# Mutating a minibinder against a TnsD C-terminal domain-containing protein

One target arginine stands out at this site, ringed by a leucine, a lysine and two aspartates of the starting binder. It lies on an arginine-rich helical face of the transposon Tn7 transposition protein TnsD C-terminal domain-containing protein from Gammaproteobacteria. The binder is a helical miniprotein of 80 residues.

Target sequence: MHGIKLNLKPKQLNENLKQRIIRLARLGVHRLRISQVCRIGIGSIEQVIASVSGLVEWRKQCHWESKRRCYRVQVQRYRQRCPDALRRDIKADCNAAFFWLYMNDSDWLELALPPPTAARVRR

Starting binder: MTAEELVEKIKKKEGESDDEWALRLDDLEKEGESILEEYGEDAFEDAFEVLEEQSEDPEDPDSIFIIMFLNALFEKAFLN

Structure prediction before any mutation:
């Protein structure tokens, strides 16, 4: 928990630095990392990003697609390593990926999972 | 490696399914620090512009997937 005020003067935003911030932001780089790379305060990074039409929404879509790809791969890799795995094994061992895909990408997840074991009689 | 070469390495190959493509890119991502060192931090931004030049619709899912892969390489190699 930081109680330290930011006392550093921000670097001057020239056009070259501004364009570098915009390029990194288009790649979906998190604001903290842009701040570290460019040595500019997060507030100035946010102001530059907000000044570019559509960039905020673009970044949200990019981050969403990144999560989808990452989580899909986790399930696929798990099934390659464990071809006999049941749905409950995937849910347990790829928990975050399973729940995110269930909520956000369920059509893909249903096709990627092994058949349900619902035919198995509970005792 | 040039920006064009990087983009061609990342792009979905003819006959490749979305799932096969994602797995291939995951393997490339594991090499991310080597790729970033060879390619250079500033050159990633050039790859972004190559993608925009080649894409008729930069918001299509394939273009977004490539952009997010470039982001993942940058973040993995730079943020360690």
């Amino acid at each position: 928990m930081h109680g330290i005020k930011l006392n550093l003067k921000p670097k001057q935003l020239n056009e070259n630095l501004k364009q570098r911030i915009i390029r990194l932001a288009r790649l979906g780089v998190h604001r903290l990392r842009i701040s570290q790379v460019c040595r500019i305060g997060i507030g100035s990074i946010e102001q530059v990003i907000a000044s570019v039409s559509g960039l905020v929404e673009w970044r949200k879509q990019c981050h969403w697609e990144s999560k989808r790809r990452c989580y899909r791969v986790q399930v696929q890799r798990y099934r390659q390593r464990c071809p006999d795995a049941l749905r409950r094994d995937i849910k347990a061992d790829c928990n975050a990926a399973f729940f995110w895909l269930y909520m956000n990408d369920s059509d893909w997840l249903e096709l990627a999972l092994p058949p349900p074991t619902a035919a198995r009689v509970r005792r | 490696m040039t920006a064009e070469e990087l983009v061609e390495k990342i792009k979905k190959k003819e006959g490749e399914s979305d799932d096969e493509w994602a797995l291939r890119l995951d393997d490339l991502e594991k090499e991310g620090e080597s790729i970033l060192e060879e390619y250079g931090e500033d050159a990633f931004e050039d790859a972004f512009e190559v993608l925009e030049e080649q894409s008729e619709d930069p918001e299509d899912p394939d273009s977004i997937f490539i952009i997010m892969f470039l982001n993942a390489l940058f973040e993995k190699a730079f943020l360690n």

Every structure here, and every gain, loss or neutral effect, is a computed estimate and not a measurement. Each mutant is made from and compared with the parent, meaning the best design up to that point.

## F65R

Predicted binding is greatly improved by F65R. Phe65, on binder helix 4, rests against target Arg69. Arginine keeps that contact but brings its positive charge near target Arg68, Arg69 and Arg72, so the local chemistry does not explain the gain. A better overall fit may contribute, since binder Asp19 now packs against target Trp108 and binder Ala22 against target Arg69. This mutant becomes the parent.

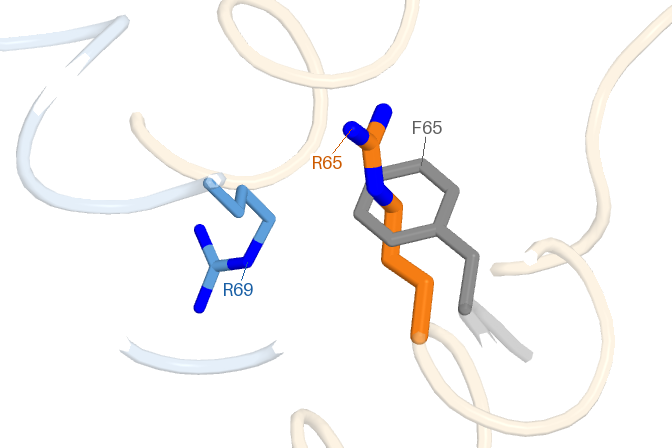
F65R beside target Arg69, with the old side chain in gray, the new one in orange and the target residue in blue. Dashes in these pictures mark polar contacts in a single prediction; some don't hold up in repeat predictions, and the text doesn't count them.

## K30E and R65K

Together, K30E and R65K sharply reduce predicted binding. On helix 2, Glu30 removes a positive charge from beside target Arg77 but finds no lasting partner. Lys65 lets go of target Arg69, as does binder Ala22, while binder Phe48 picks up target Arg26. Lysine may be a poor substitute for arginine's flat guanidinium group, though the two mutations cannot be separated. Neither is kept.

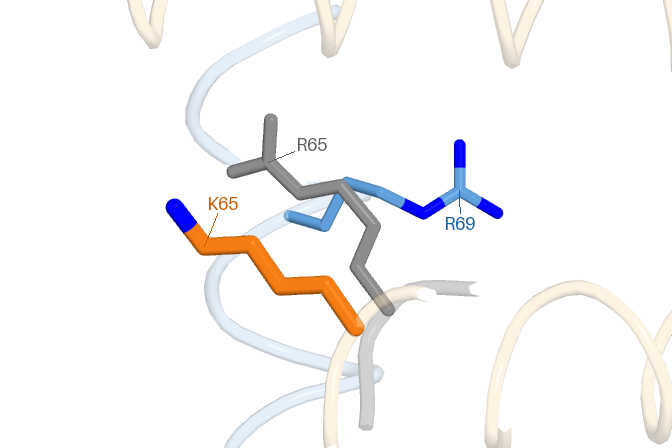
R65K, shown with target Arg69.

## L25Y

With L25Y, predicted binding is essentially unchanged. Leu25 on helix 2 only grazes target Arg69, whereas the larger tyrosine lies against it, and binder Arg65 is no longer close to target Arg72. Aromatic rings often pair well with arginine, but this contact brings no evident benefit, and the parent keeps leucine.

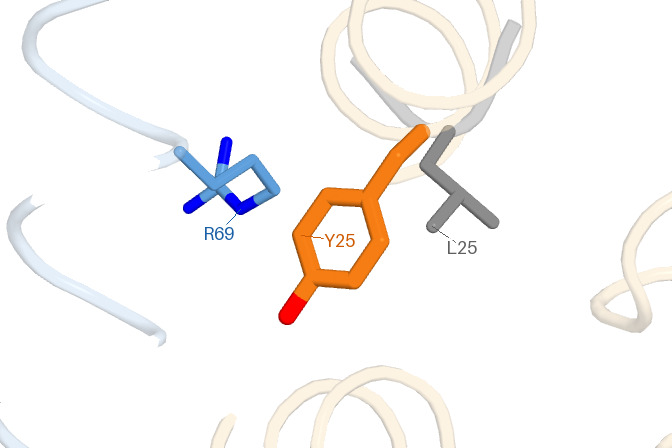
L25Y next to target Arg69.

## E37K

E37K leaves predicted binding about the same. Neither glutamate nor lysine at this helix 2 position holds a contact with the target, which probably explains why the charge reversal is tolerated. Elsewhere, binder Asn71 gains a hydrogen bond to the backbone of target Gly28. The mutation is not carried forward.

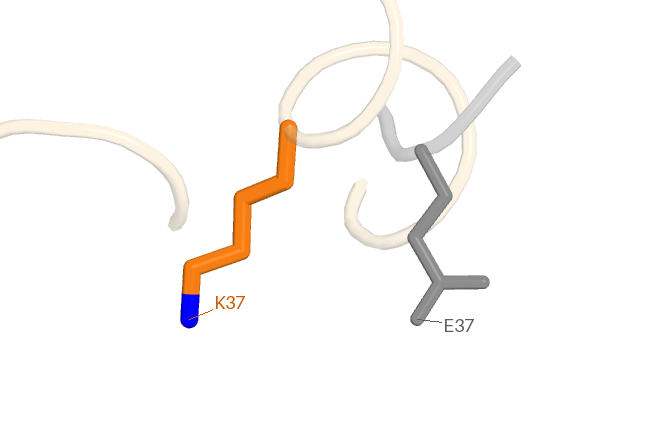
E37K, with the old binder laid onto the new pose and no target residue near enough to draw.

## P58E and E75I

Predicted binding is reduced when P58E and E75I are combined. Binder loop position 58 brushes target Trp58 as either proline or glutamate. On helix 4, isoleucine loses the faint contact that Glu75 makes with target His30, while binder Leu23 gains one with target Val73. These small shifts offer no clear explanation, although losing proline could loosen the loop. The parent stands.

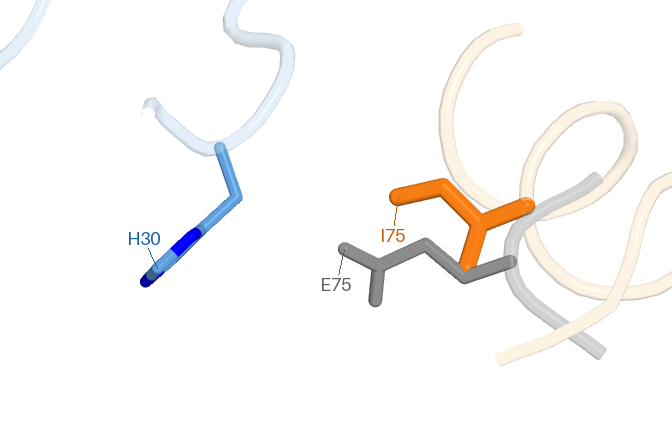
E75I and target His30.

## P61K

P61K reduces predicted binding. Pro61, early in helix 4, is in marginal contact with target Glu65. A lysine might be expected to pair with that glutamate, but it ends up near target Arg68. Repulsion between the two positive charges is a plausible cause, as is the loss of proline's rigidity. Proline stays.

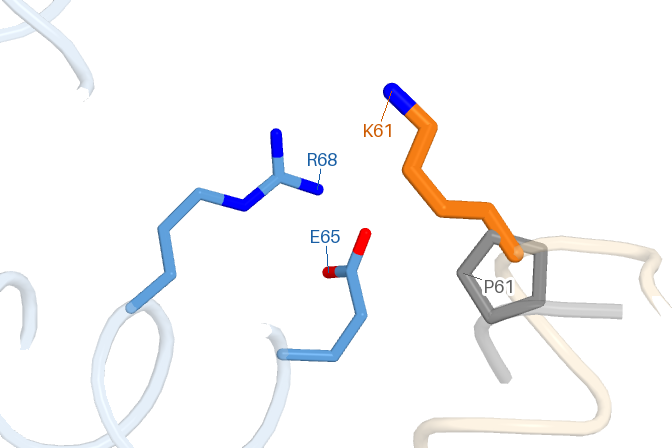
P61K with target Glu65 and Arg68.

## D19N and M68F

The mutant carrying D19N and M68F has much reduced predicted binding. On helix 2, Asn19 retains aspartate's packing against target Gln76 and Trp108 and its hydrogen bond to Trp108, but the neutral amide cannot keep the parent's salt bridge to target Arg72. On helix 4, Phe68 covers target Cys62 and Ser66 as methionine does.

Elsewhere, binder Ala22 leaves target Arg69, and new contacts, including a salt bridge from binder Glu52 to target Arg26, do not make up the difference. The missing charge, the stiffer ring or both could be responsible. Both mutations are dropped.

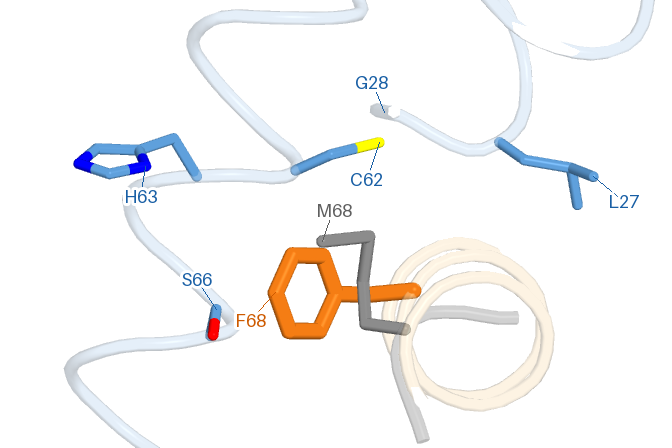
M68F among target Leu27, Gly28, Cys62, His63 and Ser66.

## E45S

Predicted binding is reduced with E45S. Glu45 on helix 3 forms a salt bridge with target Arg20, whereas the short, neutral serine only skims target Arg23. Binder Leu23 gains a contact with target Val73, but giving up an acid beside these arginines appears to matter more. The parent retains Glu45.

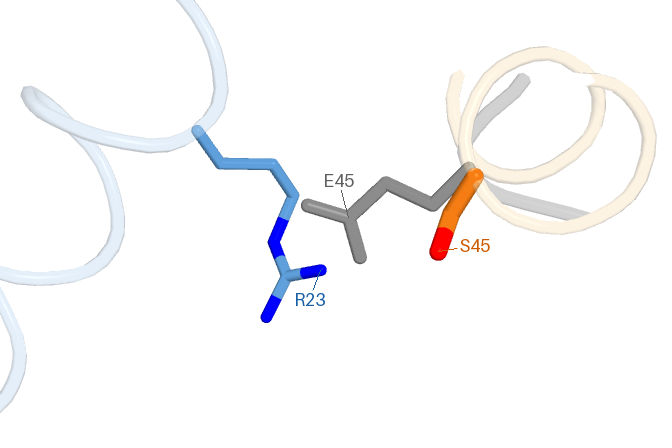
E45S near target Arg23, with the old binder laid onto the new pose.

## D26F and R65S

A large reduction in predicted binding follows D26F and R65S. On helix 2, phenylalanine preserves Asp26's contact with target Val73 but forfeits its salt bridge to target Arg77. The backbone hydrogen bond between binder Leu23 and that arginine also goes, and Ser65 makes no stable contact. Binder Glu52 gains a salt bridge to target Arg26. Each mutation removes an interaction, so either may account for the result, and neither is kept.

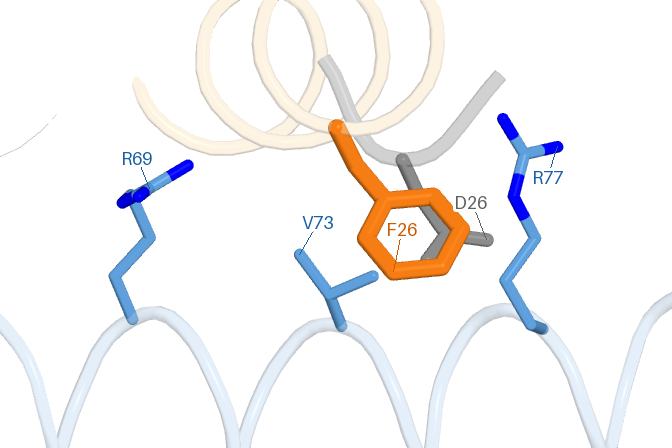
D26F with target Arg69, Val73 and Arg77.

## D26I and F69D

Pairing D26I with F69D greatly reduces predicted binding. In the parent, Asp26 meets target Val73 and Arg77, while Phe69 on helix 4 just reaches target Arg69. The mutant cannot be placed reliably on the target, so its contacts are unknown. Isoleucine cannot form a salt bridge, and an aspartate in place of a large ring might disturb the binder's own packing. The pair is discarded.

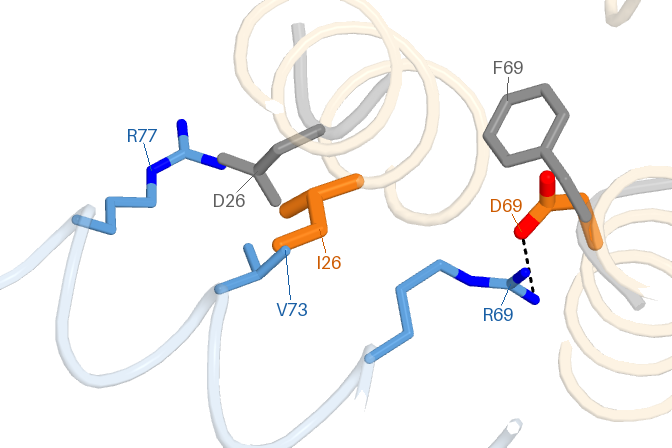
D26I and F69D, drawn with target Arg69, Val73 and Arg77.

## E41H

Predicted binding is effectively unchanged by E41H. This helix 3 position has no persistent target contact before or after the mutation, so it probably lies outside the working interface. Binder Phe74 newly settles against target Val29 without evident benefit. The parent stays as it is.

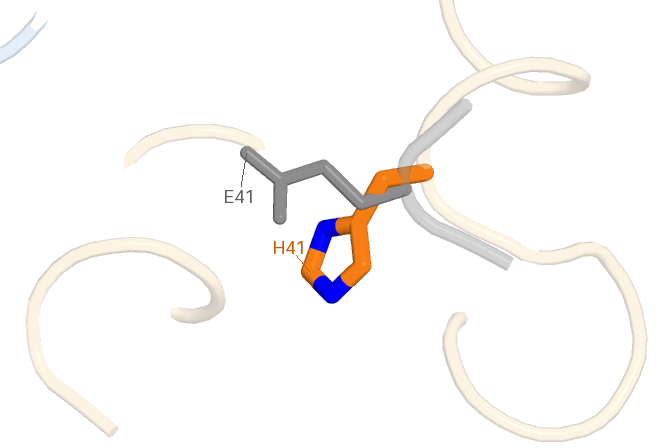
E41H, with the old binder superimposed on the new pose and no target residue close enough to show.

## D26T

On its own, D26T reduces predicted binding. Threonine still touches target Val73 and adds a hydrogen bond to target Arg69, and binder Leu23 also reaches Val73, but the salt bridge to target Arg77 is gone. This single mutation isolates binder position 26 and suggests that a neutral hydrogen bond cannot replace the charge pair. The phenylalanine and isoleucine double mutants fit that reading. Asp26 is retained.

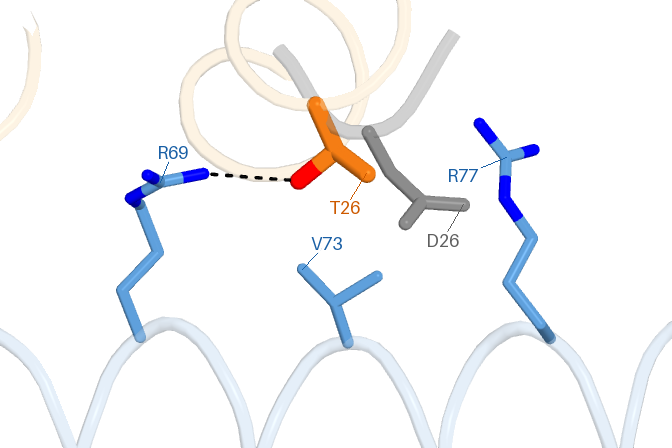
D26T alongside target Arg69, Val73 and Arg77.

## I64M and F69Y

With I64M and F69Y, both on helix 4, predicted binding is strongly reduced. Ile64 nestles among target Trp58, Gln61, Cys62 and Glu65, and methionine keeps all of these except Cys62. Tyr69, like phenylalanine, hardly meets target Arg69, while binder Phe74 gains target Val29. Branched isoleucine may fill its site better than flexible methionine, but an effect of the tyrosine cannot be excluded. Neither mutation is adopted.

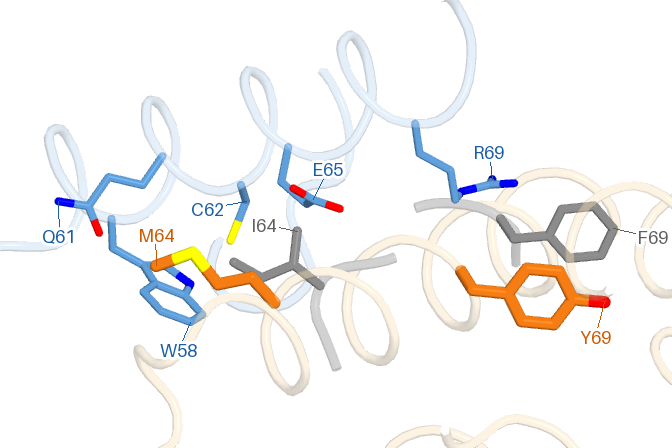
I64M and F69Y with target Trp58, Gln61, Cys62, Glu65 and Arg69.

## K30Y and E52D

K30Y plus E52D gives reduced predicted binding. Tyr30 removes the like charge beside target Arg77 but forms no steady contact. On helix 3, the shorter Asp52 loses glutamate's light touch on target Arg23. Binder Asn71 gains a hydrogen bond to the backbone of target Gly28. The acid's shorter reach may matter, although the contacts do not settle the cause. The parent is kept.

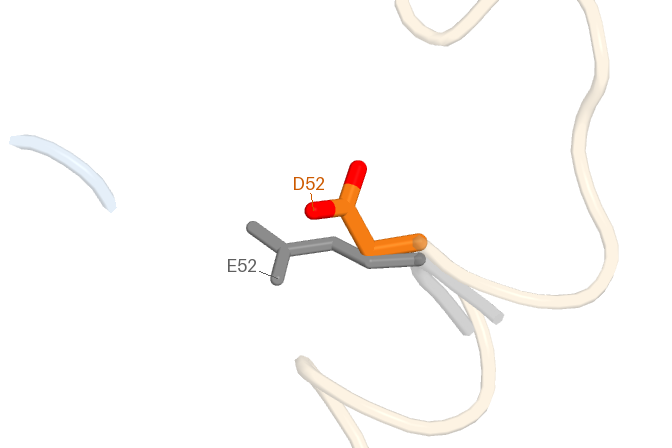
E52D, with the old binder laid onto the new pose and no target residue within drawing range.

## L23I and I67M

Predicted binding is improved by L23I together with I67M. On helix 2, Ile23 keeps leucine's packing against target Gln76 and Arg77 and adds target Val73, though the backbone hydrogen bond to Arg77 is lost. On helix 4, Met67 holds target Leu27 as isoleucine does and extends to target Cys62. Binder Arg65 also no longer holds its charge close to target Arg69.

Both mutations broaden nonpolar contact, a plausible source of the gain, but neither can be credited alone. This mutant, which also carries F65R, becomes the parent.

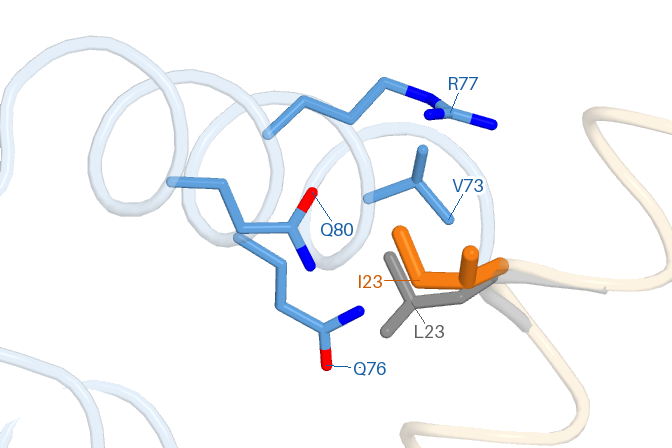
L23I with target Val73, Gln76, Arg77 and Gln80.

## E45S in the L23I and I67M background

In this parent, E45S greatly reduces predicted binding. Glu45 here sits only at the edge of target Arg20 and Leu24, yet the serine mutant has no dependable modelled position on the target. Such faint contacts do not explain so large a loss. Since serine fares worse in both backgrounds, longer-range attraction between the glutamate and this basic surface may be involved. Glu45 stays.

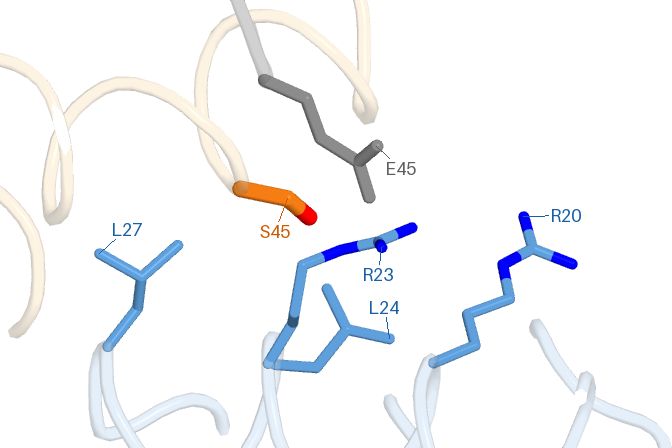
E45S with target Arg20, Arg23, Leu24 and Leu27.

## E52F

The E52F mutant shows reduced predicted binding. In the current parent, Glu52 on helix 3 forms a salt bridge with target Arg23, which phenylalanine exchanges for packing against target Leu27. A long acidic side chain seems more useful here than added hydrophobic surface, consistent with the earlier double mutant containing Asp52. The mutation is not kept.

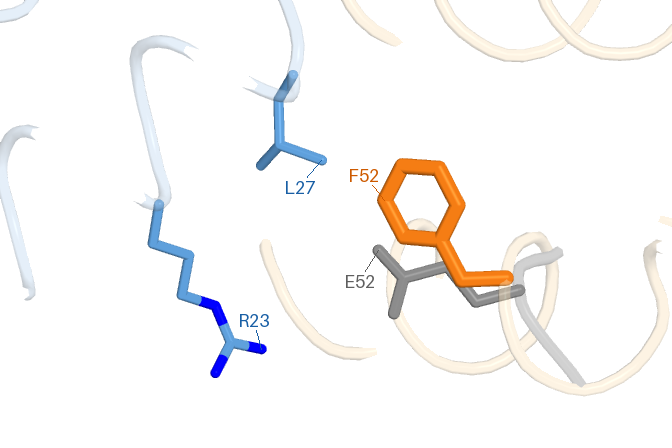
E52F near target Arg23 and Leu27.

## I64G

I64G reduces predicted binding severely. Glycine removes the side chain that fits against target Trp58, Gln61, Cys62 and Glu65, and no trustworthy arrangement of the complex emerges. Lost packing is a likely cause, and glycine may also destabilize helix 4. Taken with the double mutant containing Met64, this suggests a site sensitive to side-chain shape. Isoleucine remains.

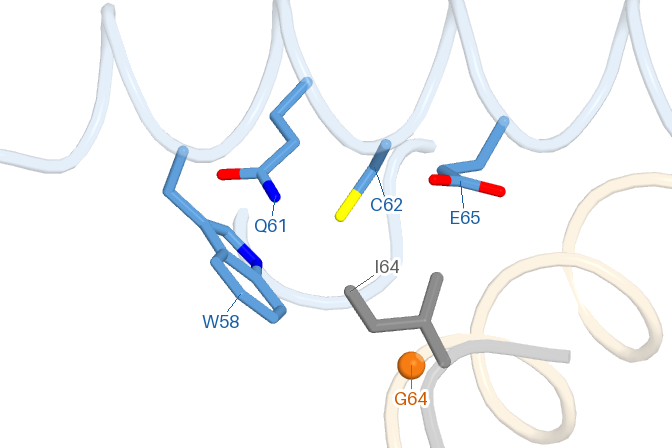
I64G facing target Trp58, Gln61, Cys62 and Glu65.

## F78N

After F78N, predicted binding is virtually unchanged. Near the end of helix 4, phenylalanine and asparagine both lie against target Arg33, so this contact does not appear to need an aromatic ring. The parent keeps Phe78.

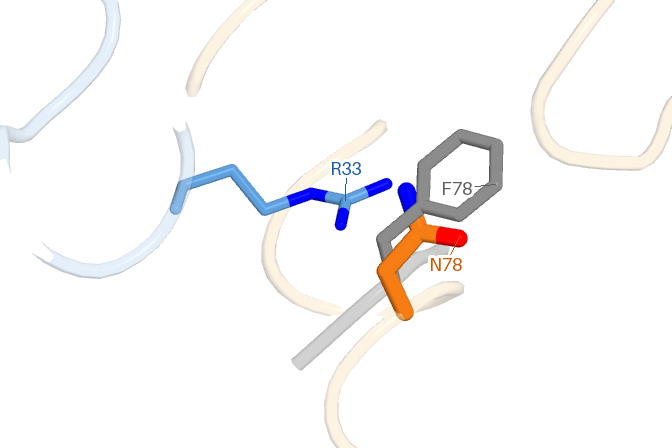
F78N beside target Arg33.

## The design with L23I, F65R and I67M

The best design overall carries L23I, F65R and I67M. Its predicted binding is greatly improved over the start, and its interface is modelled with confidence.

Final binder: MTAEELVEKIKKKEGESDDEWAIRLDDLEKEGESILEEYGEDAFEDAFEVLEEQSEDPEDPDSIRIMMFLNALFEKAFLN

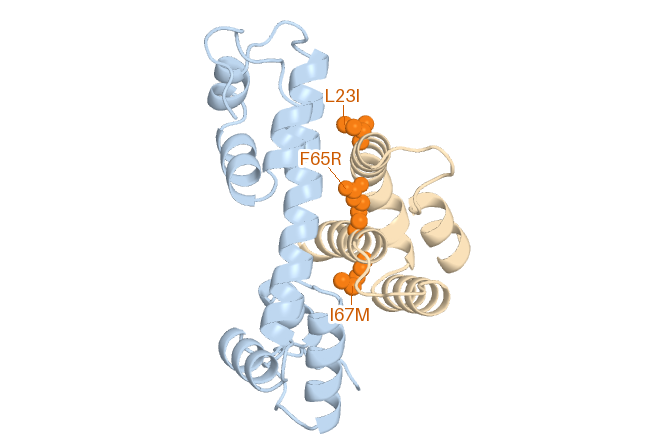
The whole final complex, with the target in pale blue, the binder in pale orange and the side chains from L23I, F65R and I67M as orange spheres.

## What this target wants from a binder

The predictions favor close nonpolar packing from binder helix 4, flanked by acids that meet the target's arginines. On helix 4, they favor branched Ile64 against target Trp58 and Cys62, with Met67 spanning target Leu27 and Cys62 and Met68 covering target Cys62, His63 and Ser66. On helix 2, Ile23 supplies packing around target Val73, although its benefit is seen only jointly with Met67.

The favored acids are binder Asp26 and the untested Asp27 at target Arg77, Glu52 at target Arg23, and Glu45 near target Arg20. Binder Asp19, hydrogen-bonded to target Trp108, is probably worth keeping too. Charge matching is not the whole story, because the largest predicted gain comes from arginine at binder position 65, lying against target Arg69.

The predictions disfavor neutral replacements at binder positions 26, 45 and 52, glycine at 64, and lysine in place of Pro61. Binder positions 25, 37, 41 and 78 tolerate the substitutions tried but gain nothing evident from them.